# Design review of an antibody Fv against a RelE/ParE family protein

The target was a plasmid stabilization system protein of the RelE/ParE family, from Bacillota.

Target sequence: MKIIYKKAAIDDLLNTENYIINQFHNDQAAKKLKNNIVDTISLLKDNPYLGPKMSDRFDIDTPFRYLIVSKQLVFYNVNEENIEIIRILDSRQDYLSLLF

Starting Fv, numbered sequentially along each chain: VH: QVQLQQWGAGLLKPSETLSLTCAVYGGSISSYLWSWIRQPPGKGLEWIGEIDEFGNPTYNPSLKSRVTMSVDTSKNQFSLKVSSVTAADTAVYFCARLRWGKQQKSVWGKGTTVTVSS VL: QSVLTQPPSASGTPGQRVSISCSGSSSNIGAYVVWWYQQLPGTAPKLLIFGNNIRPSGVPDRFSGSKSGTSASLAISGLRSEDEADYYCAADDILNDEYVFGTGTKVTVL

The predicted pose of the binder on its target:
């Protein structure tokens, strides 16, 4: 299956990377976090159902699934041909209000 | 209901390696953060570290040179090693799912008393 | 070194309101949400508050949390004898990439 990043997910990842750079002045840590997230997302090509449904964990009526990677929540949807990465949000913030 | 069962040797000599394992029952280890916490006798809680299902740990900076965490998703387990123990490592050690709590209570193991003696 | 500081003790009589402060910094409470845990004597802690002020299912509404700047507060209204326990705040710290428990507060019901 093909992995497609929604624009909001690309923006989320860039915002997280920039935040680490600006707050910690540590480009290496930002790149390591981004690489861990991207590499883990790539596992979905062969394991599209690796993450549980949000409805099982968040009491929300949605087909979306999620993973946690290095404290980041990766929200995604599986359709017939593609795996869509919807958002990549910090688990320490009010991510449900940002997702919907 | 999710429950945590933990085990490991409770009596160590200085310089030995503490090794603890935590098994998750009634639920999956996937898509949560899993933690180890310790509490010396009569003292407060100290976070040791946490790990995701992909093996990405974060450790307490004061301990990180001696701490290794691992996860085995096929066994639904995660583990802690603390090397070069001293009397200062004497504590009750808890495994937990600390902070995934929007409709779920945190889940803690019952604790393992670890004593480091000479 | 940055810590989350709580008063060592607090007390009240049944029915009173008790508040517990938690003082941190811009790198922890100022940046991230605050968590509160209750530890009854001889037991493992349990989660009382997450997301600064949200109660998990099963936590009585007499427990409430708030956050302002780099400080947080847990309030127990209508204090009951079963509330006698140790209470810990906690937050992630972005500078040290760690989860930090507060120093702890023992609540005594008089």
């Amino acid at each position: 299956m093909k992995i497609i990043y929604k624009k909001a997910a690309i923006d989320d990842l860039l915002n997280t990377e920039n935040y680490i750079i600006n707050q910690f002045h540590n480009d290496q840590a930002a790149k390591k976090l981004k690489n861990n997230i991207v590499d883990t997302i790539s596992l979905l090509k062969d394991n599209p159902y690796l993450g549980p449904k949000m409805s099982d964990r968040f009491d929300i009526d949605t087909p979306f699934r999620y993973l946690i990677v290095s404290k980041q929540l990766v929200f995604y949807n599986v359709n017939e041909e593609n795996i869509e990465i919807i958002r990549i949000l910090d688990s320490r913030q009010d991510y449900l209000s940002l997702l919907f | 209901q999710v429950q945590l069962q933990q085990w490991g040797a409770g009596l160590l000599k200085p310089s030995e390696t503490l090794s603890l394992t935590c098994a998750v029952y009634g639920g999956s280890i996937s898509s949560y953060l899993w933690s180890w916490i310790r509490q010396p006798p009569g003292k407060g809680l100290e976070w040791i570290g946490e790990i995701d299902e992909f093996g990405n740990p974060t450790y307490n900076p004061s301990l990180k040179s001696r701490v290794t965490m691992s996860v085995d998703t096929s066994k639904n387990q995660f583990s802690l090693k603390v090397s070069s123990v001293t009397a200062a490592d004497t504590a009750v050690y808890f495994c937990a799912r600390l902070r995934w709590g929007k409709q779920q209570k945190s889940v803690w193991g019952k604790g393992t008393t670890v004593t480091v003696s000479s | 070194q940055s810590v989350l500081t709580q008063p060592p003790s607090a007390s009240g009589t049944p029915g009173q309101r008790v508040s517990i402060s938690c003082s941190g910094s811009s790198s922890n409470i100022g940046a991230y949400v605050v968590w509160w845990y209750q530890q009854l004597p001889g037991t493992a802690p349990k989660l009382l508050i997450f997301g600064n002020n949200i109660r998990p299912s099963g936590v009585p509404d007499r427990f409430s949390g708030s956050k302002s700047g780099t400080s947080a507060s847990l309030a127990i209204s209508g204090l009951r004898s079963e509330d006698e326990a140790d209470y810990y705040c906690a937050a992630d710290d972005i500078l040290n990439d760690e989860y930090v428990f507060g120093t702890g507060t023992k609540v005594t019901v008089l």

All structures and binding outcomes here were computed, and none was measured.

Mutant 1. In the model, heavy-chain W100P appeared to leave the Fv better at binding, and it became the working design. In CDR-H3, proline lay against the same target residues as tryptophan had: Phe58, Tyr66, Ile68 and Leu73. Heavy-chain Lys102 also reached target Phe58. The smaller, rigid ring may have helped the loop settle over this hydrophobic patch.

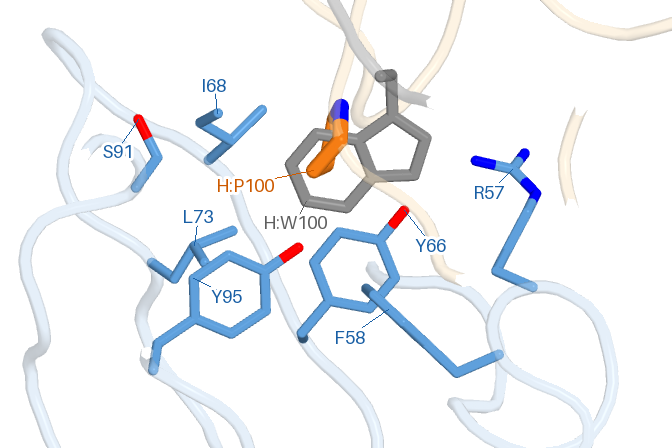
Heavy-chain W100P near target Phe58, Tyr66, Ile68 and Leu73, with the old side chain gray, the new one orange and target residues blue. Only one of the repeated predictions is pictured each time, with dashes for its possible hydrogen bonds; some don't hold up in repeat predictions, and the text doesn't count them.

Mutant 2. Judged against the working design, heavy-chain T58N had a looser predicted hold and was dropped. The CDR-H2 threonine had rested against target Lys71, which asparagine only grazed. Threonine's methyl-bearing branch probably suited the hydrocarbon stem of that lysine better than a polar amide did.

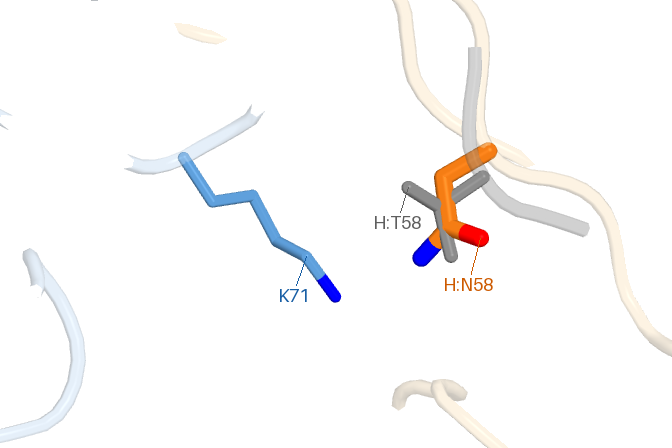
Heavy-chain T58N beside target Lys71.

Mutant 3. For heavy-chain S31G, the computed binding outlook was positive, and the change was kept. In CDR-H1, glycine retained the backbone hydrogen bond to target Tyr66 but gave up serine's side-chain hydrogen bond and its packing against target Pro52 and Tyr66. Heavy-chain Pro100 also left target Tyr66, and light-chain Val33 lost a backbone bond to target Arg92. These losses did not explain the gain, though glycine's backbone freedom may have helped.

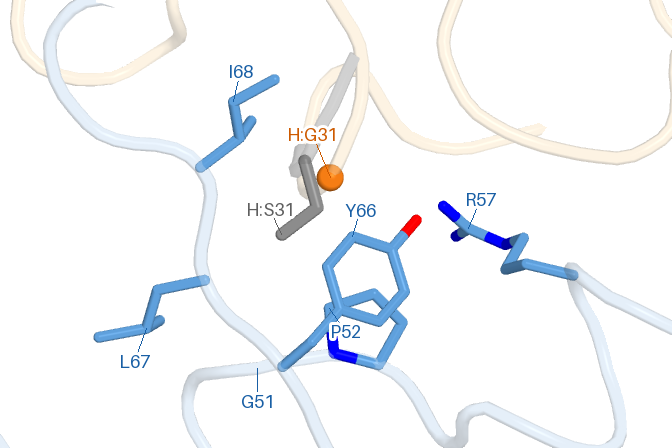
Heavy-chain S31G with target Pro52, Arg57 and Tyr66.

Mutant 4. Light-chain I94E/D97G, within CDR-L3, had a neutral influence on predicted binding and was not adopted. Glu94 kept isoleucine's contacts with target Tyr19 and Phe24 and added a hydrogen bond to that tyrosine. Gly97 traded salt bridges with target Lys71 and Arg92 for a backbone bond to the lysine, which also paired with heavy-chain Glu50. Gains and losses may have cancelled.

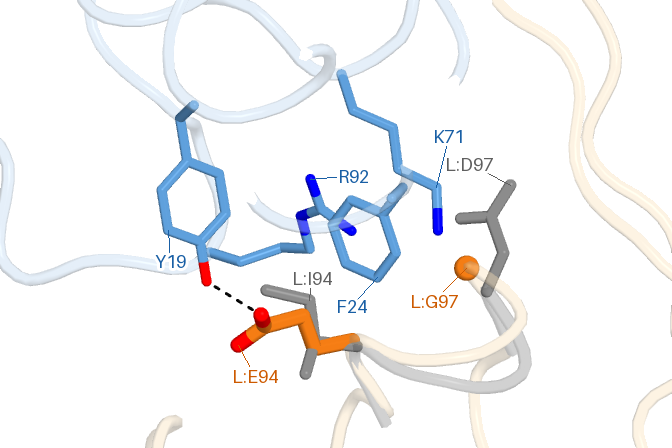
Light-chain I94E/D97G with target Tyr19, Phe24, Lys71 and Arg92.

Mutant 5. The modelled effect of heavy-chain K102P was neutral, so lysine stayed. This CDR-H3 residue had touched target Asp59 and formed a backbone-to-backbone hydrogen bond with target Arg57. Proline leaned on target Phe58 instead, while light-chain Ile94 slipped off target Phe24. The new nonpolar contact perhaps made up for those lost.

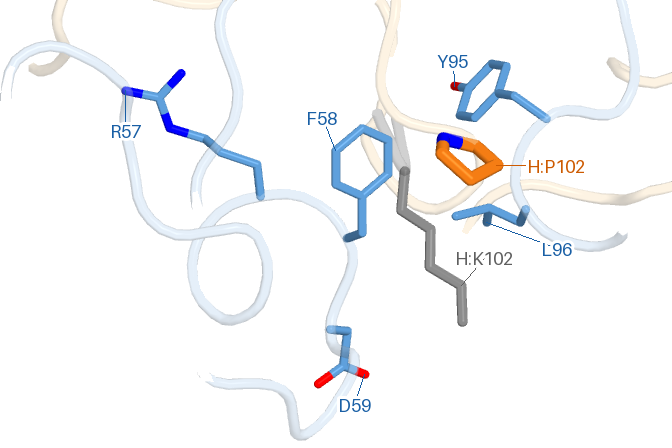
Heavy-chain K102P near target Arg57, Phe58 and Asp59.

Mutant 6. Heavy-chain E50S/R99M left the modelled Fv no better or worse at binding and was set aside. Both original residues had only skimmed target Lys71. Ser50 in CDR-H2 made no lasting contact, while Met99 in CDR-H3 settled against target Ile68. Among other shifts, heavy-chain Pro100 lost target Ile68 and Leu73, so hydrophobic contact seemed mainly to have been redistributed.

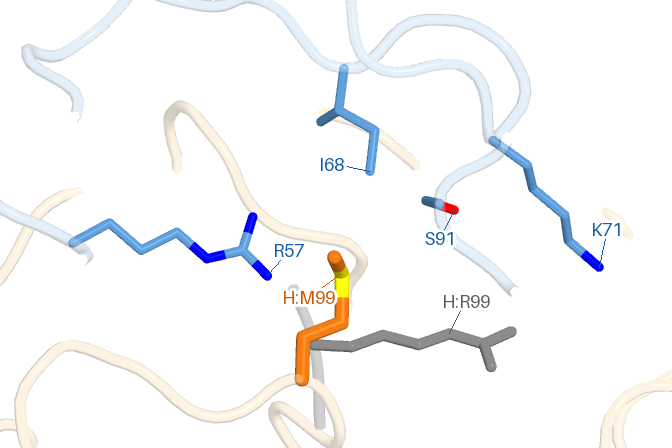
Heavy-chain R99M near target Ile68 and Lys71.

Mutant 7. Compared with the working design, heavy-chain D52W/G101Q had a far looser predicted hold and was rejected. Asp52 in CDR-H2 had hydrogen-bonded to the backbone of target Ser70, and the backbone of Gly101 in CDR-H3 to target Tyr95. The mutant could not be placed reliably on the target, so its contacts were unknown. Added bulk at either site could have been responsible.

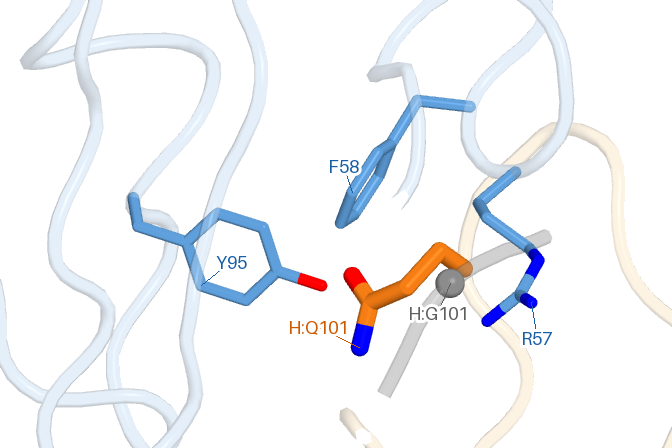
Heavy-chain G101Q, laid onto the earlier design's pose, near target Arg57, Phe58 and Tyr95.

Mutant 8. The predicted outlook for heavy-chain Q104S was neutral, and the working design stood. Glutamine in CDR-H3 had only brushed target Asp59, and serine found no consistent partner. This side chain apparently contributed little to the interface.

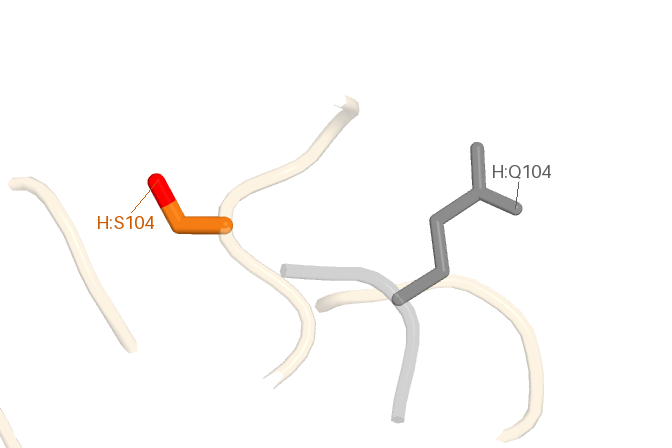
Heavy-chain Q104S, with the old binder laid onto the new pose and no target residue close enough to draw.

Mutant 9. Heavy-chain D52N, within CDR-H2, strongly disfavored predicted binding and was discarded. The side chain's hydrogen bond moved from the backbone of target Ser70 to that of target Ile68. Heavy-chain Phe54 lost target Val69 and heavy-chain Pro100 lost target Leu73. New salt bridges from heavy-chain Glu50 and light-chain Asp92 to target Lys71 did not compensate, and the like-charged heavy-chain Arg99 approached that lysine. Since asparagine is nearly the size of aspartate, the site probably depended on the carboxylate's charge or hydrogen-bonding pattern.

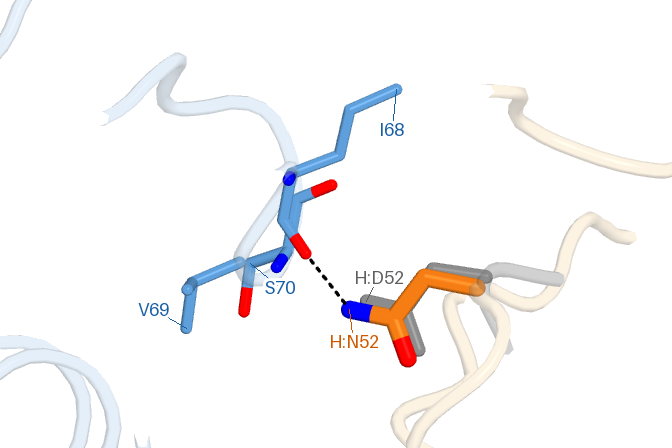
Heavy-chain D52N with target Ile68, Val69 and Ser70.

Mutant 10. The computed effect of heavy-chain N56L/light-chain Y32W was highly unfavorable, and neither change was kept. In CDR-H2, Leu56 still touched target Asn36 but could not reproduce asparagine's hydrogen bond. In CDR-L1, Trp32 kept tyrosine's contact with target Arg92 and extended to target Asp90. The lost bond and the larger ring were both plausible causes, and neither was tested alone.

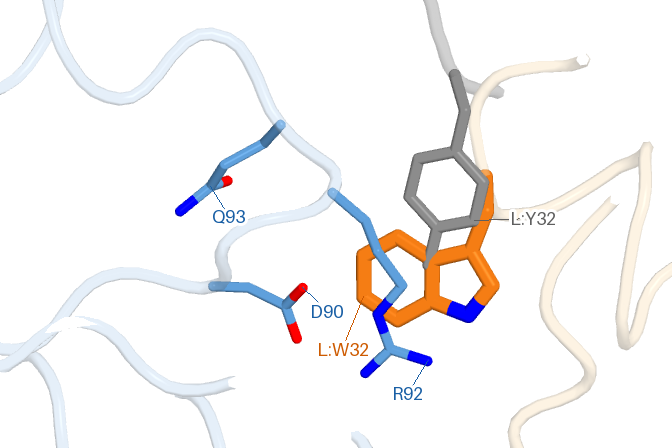
Light-chain Y32W near target Asp90, Arg92 and Gln93.

Mutant 11. In the model, light-chain D97T appeared to make binding no better or worse, so aspartate remained. Threonine gave up the salt bridges to target Lys71 and Arg92, keeping only a glancing contact with the arginine. Heavy-chain Glu50 paired with target Lys71 instead, which may have cushioned the loss.

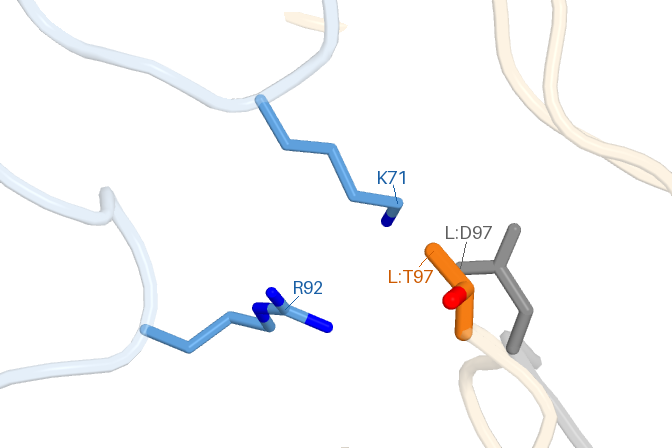
Light-chain D97T with target Lys71 and Arg92.

Mutant 12. Against the working design, the predicted hold of light-chain A31R/V33T was firmer, and both CDR-L1 changes were carried forward. Ala31 had lacked a stable contact, whereas the much longer arginine hydrogen-bonded to target Tyr19. Thr33 lost valine's faint contact with target Arg92. On the heavy chain, Phe54 gained target Leu67, Pro100 lost target Leu73, and Lys102 lost its backbone bond to target Arg57. The new hydrogen bond was a plausible contributor, but neither change was isolated.

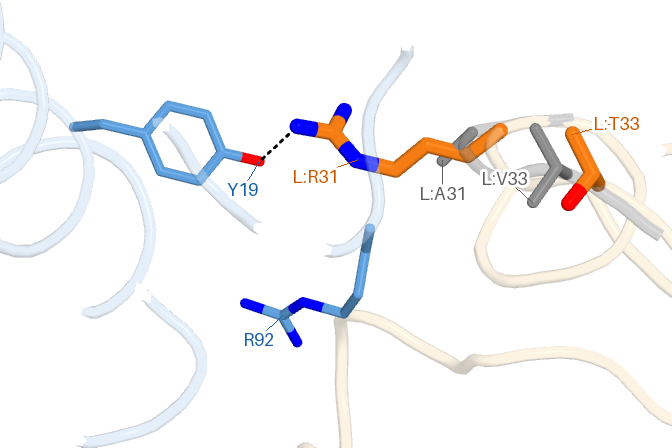
Light-chain A31R/V33T near target Tyr19 and Arg92.

Mutant 13. For heavy-chain Y32D/P100I, the expected binding outlook was neutral, and the pair was not retained. In CDR-H1, Asp32 replaced tyrosine's packing against target Arg57 with a salt bridge. In CDR-H3, Ile100 lost proline's contact with target Ile68 and established no other. The charge pair may have offset the missing nonpolar contact.

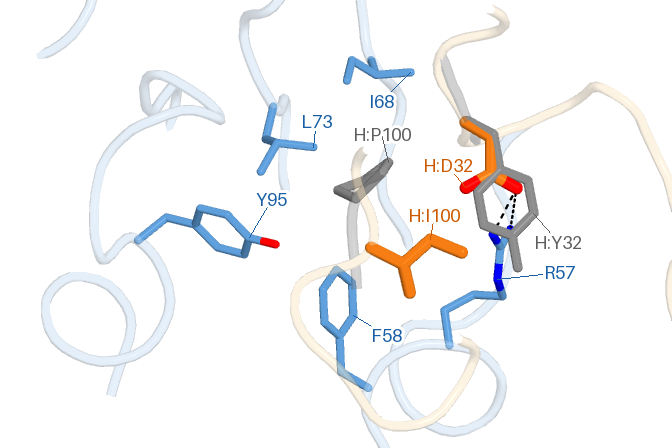
Heavy-chain Y32D/P100I with target Arg57, Phe58 and Ile68.

Mutant 14. Light-chain I94P, within CDR-L3, disfavored modelled binding and was dropped. Isoleucine had rested on target Tyr19, while proline only skirted target Phe24 and Arg92. Light-chain Asp97 also lost its salt bridge to target Lys71, suggesting that proline's constrained backbone had disturbed the surrounding loop.

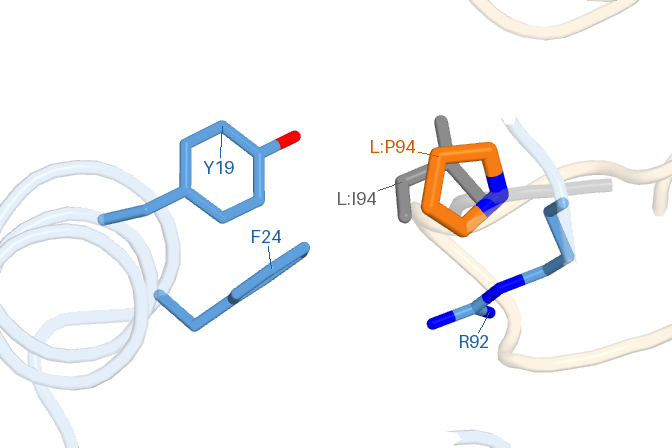
Light-chain I94P near target Tyr19, Phe24 and Arg92.

Mutant 15. The predicted effect of light-chain D97N was neutral, leaving the working design unchanged. A hydrogen bond to target Arg92 took the place of the salt bridges to target Lys71 and Arg92. Together with the threonine and glycine mutants, this suggested that a negative charge was dispensable here.

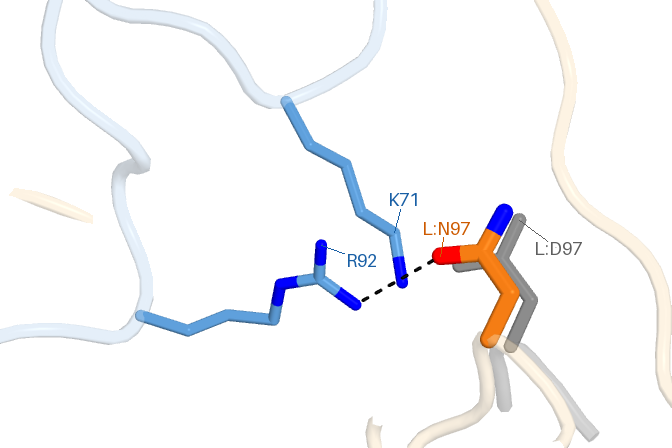
Light-chain D97N beside target Lys71 and Arg92.

Mutant 16. Heavy-chain D52R/F54I appeared to leave the modelled Fv far worse at binding and was rejected. Asp52 had bonded to the backbone of target Ser70, and Phe54 had nestled among target Thr40, Leu43, Leu50, Leu67 and Val69. No dependable arrangement of the mutant complex emerged. Losing the aspartate might have sufficed, given heavy-chain D52N, so the cost of removing the aromatic ring remained unknown.

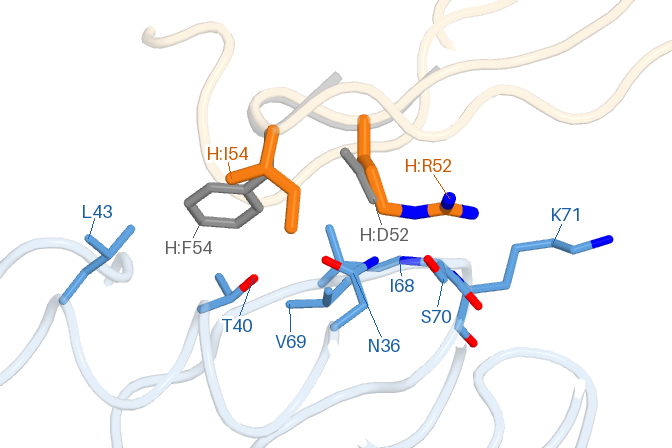
Heavy-chain D52R/F54I, laid onto the earlier design's pose, near target Thr40, Leu43, Val69 and Ser70.

Mutant 17. Beside the working design, heavy-chain Q103K had a predicted hold neither firmer nor looser, and it was not taken up. Glutamine in CDR-H3 had lain against target Asp59, which lysine scarcely reached. Despite the opposite charges, no salt bridge appeared, which may explain the lack of benefit.

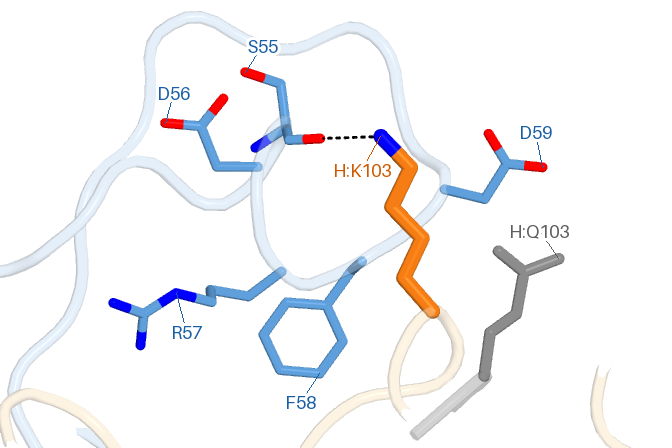
Heavy-chain Q103K near target Asp56, Phe58 and Asp59.

Mutant 18. The computed outlook for light-chain I94A was neutral, and isoleucine stayed. Alanine exchanged packing against target Tyr19 for marginal contact with target Tyr19 and Phe24. Since trimming the side chain was tolerated, the earlier proline penalty more likely arose from the backbone than from lost bulk.

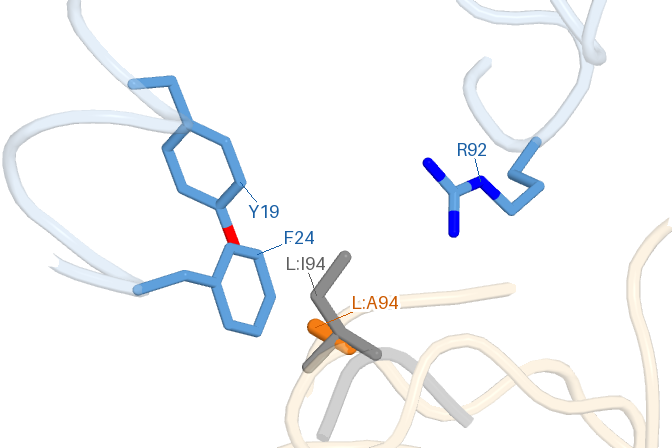
Light-chain I94A with target Tyr19, Phe24 and Arg92.

The best design overall was mutant 12, carrying heavy-chain S31G/W100P and light-chain A31R/V33T. It was predicted to bind far better than the starting Fv, with a confidently modelled interface.

Final Fv: VH: QVQLQQWGAGLLKPSETLSLTCAVYGGSISGYLWSWIRQPPGKGLEWIGEIDEFGNPTYNPSLKSRVTMSVDTSKNQFSLKVSSVTAADTAVYFCARLRPGKQQKSVWGKGTTVTVSS VL: QSVLTQPPSASGTPGQRVSISCSGSSSNIGRYTVWWYQQLPGTAPKLLIFGNNIRPSGVPDRFSGSKSGTSASLAISGLRSEDEADYYCAADDILNDEYVFGTGTKVTVL

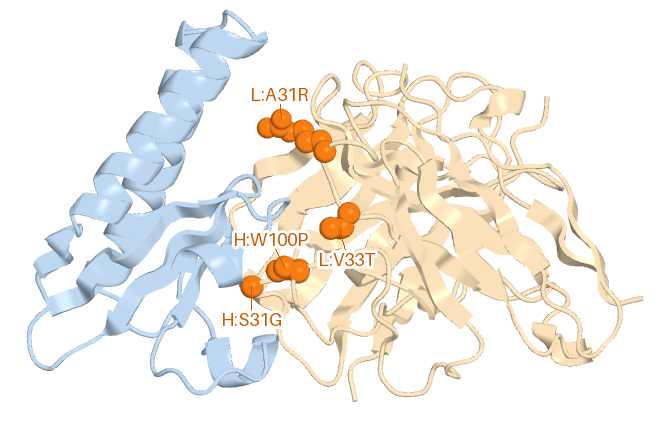
The whole final complex, with the target pale blue, the binder pale orange and side chains that differ from the start as orange spheres.

The predictions most clearly favored keeping aspartate at heavy-chain 52, facing the backbone of target Ser70. Around it, they favored threonine over asparagine at heavy-chain 58, against target Lys71. They also supported an aromatic heavy-chain Phe54 in the hydrophobic patch around target Leu43, a hydrogen-bonding heavy-chain Asn56 beside target Asn36, and light-chain Tyr32 against target Arg92, although these were changed only in pairs.

Predicted gains came with glycine at heavy-chain 31 beside target Tyr66, compact proline at heavy-chain 100 over target Ile68, and the light-chain Arg31 and Thr33 pair, whose arginine reached target Tyr19. Heavy-chain 102 to 104 and light-chain 97 accepted the replacements tried without benefit, and light-chain 94 did not need a large side chain. New salt bridges were a poor guide to improvement. Above all, the predictions favored avoiding proline at light-chain 94 and any replacement of heavy-chain Asp52, even one as similar as asparagine.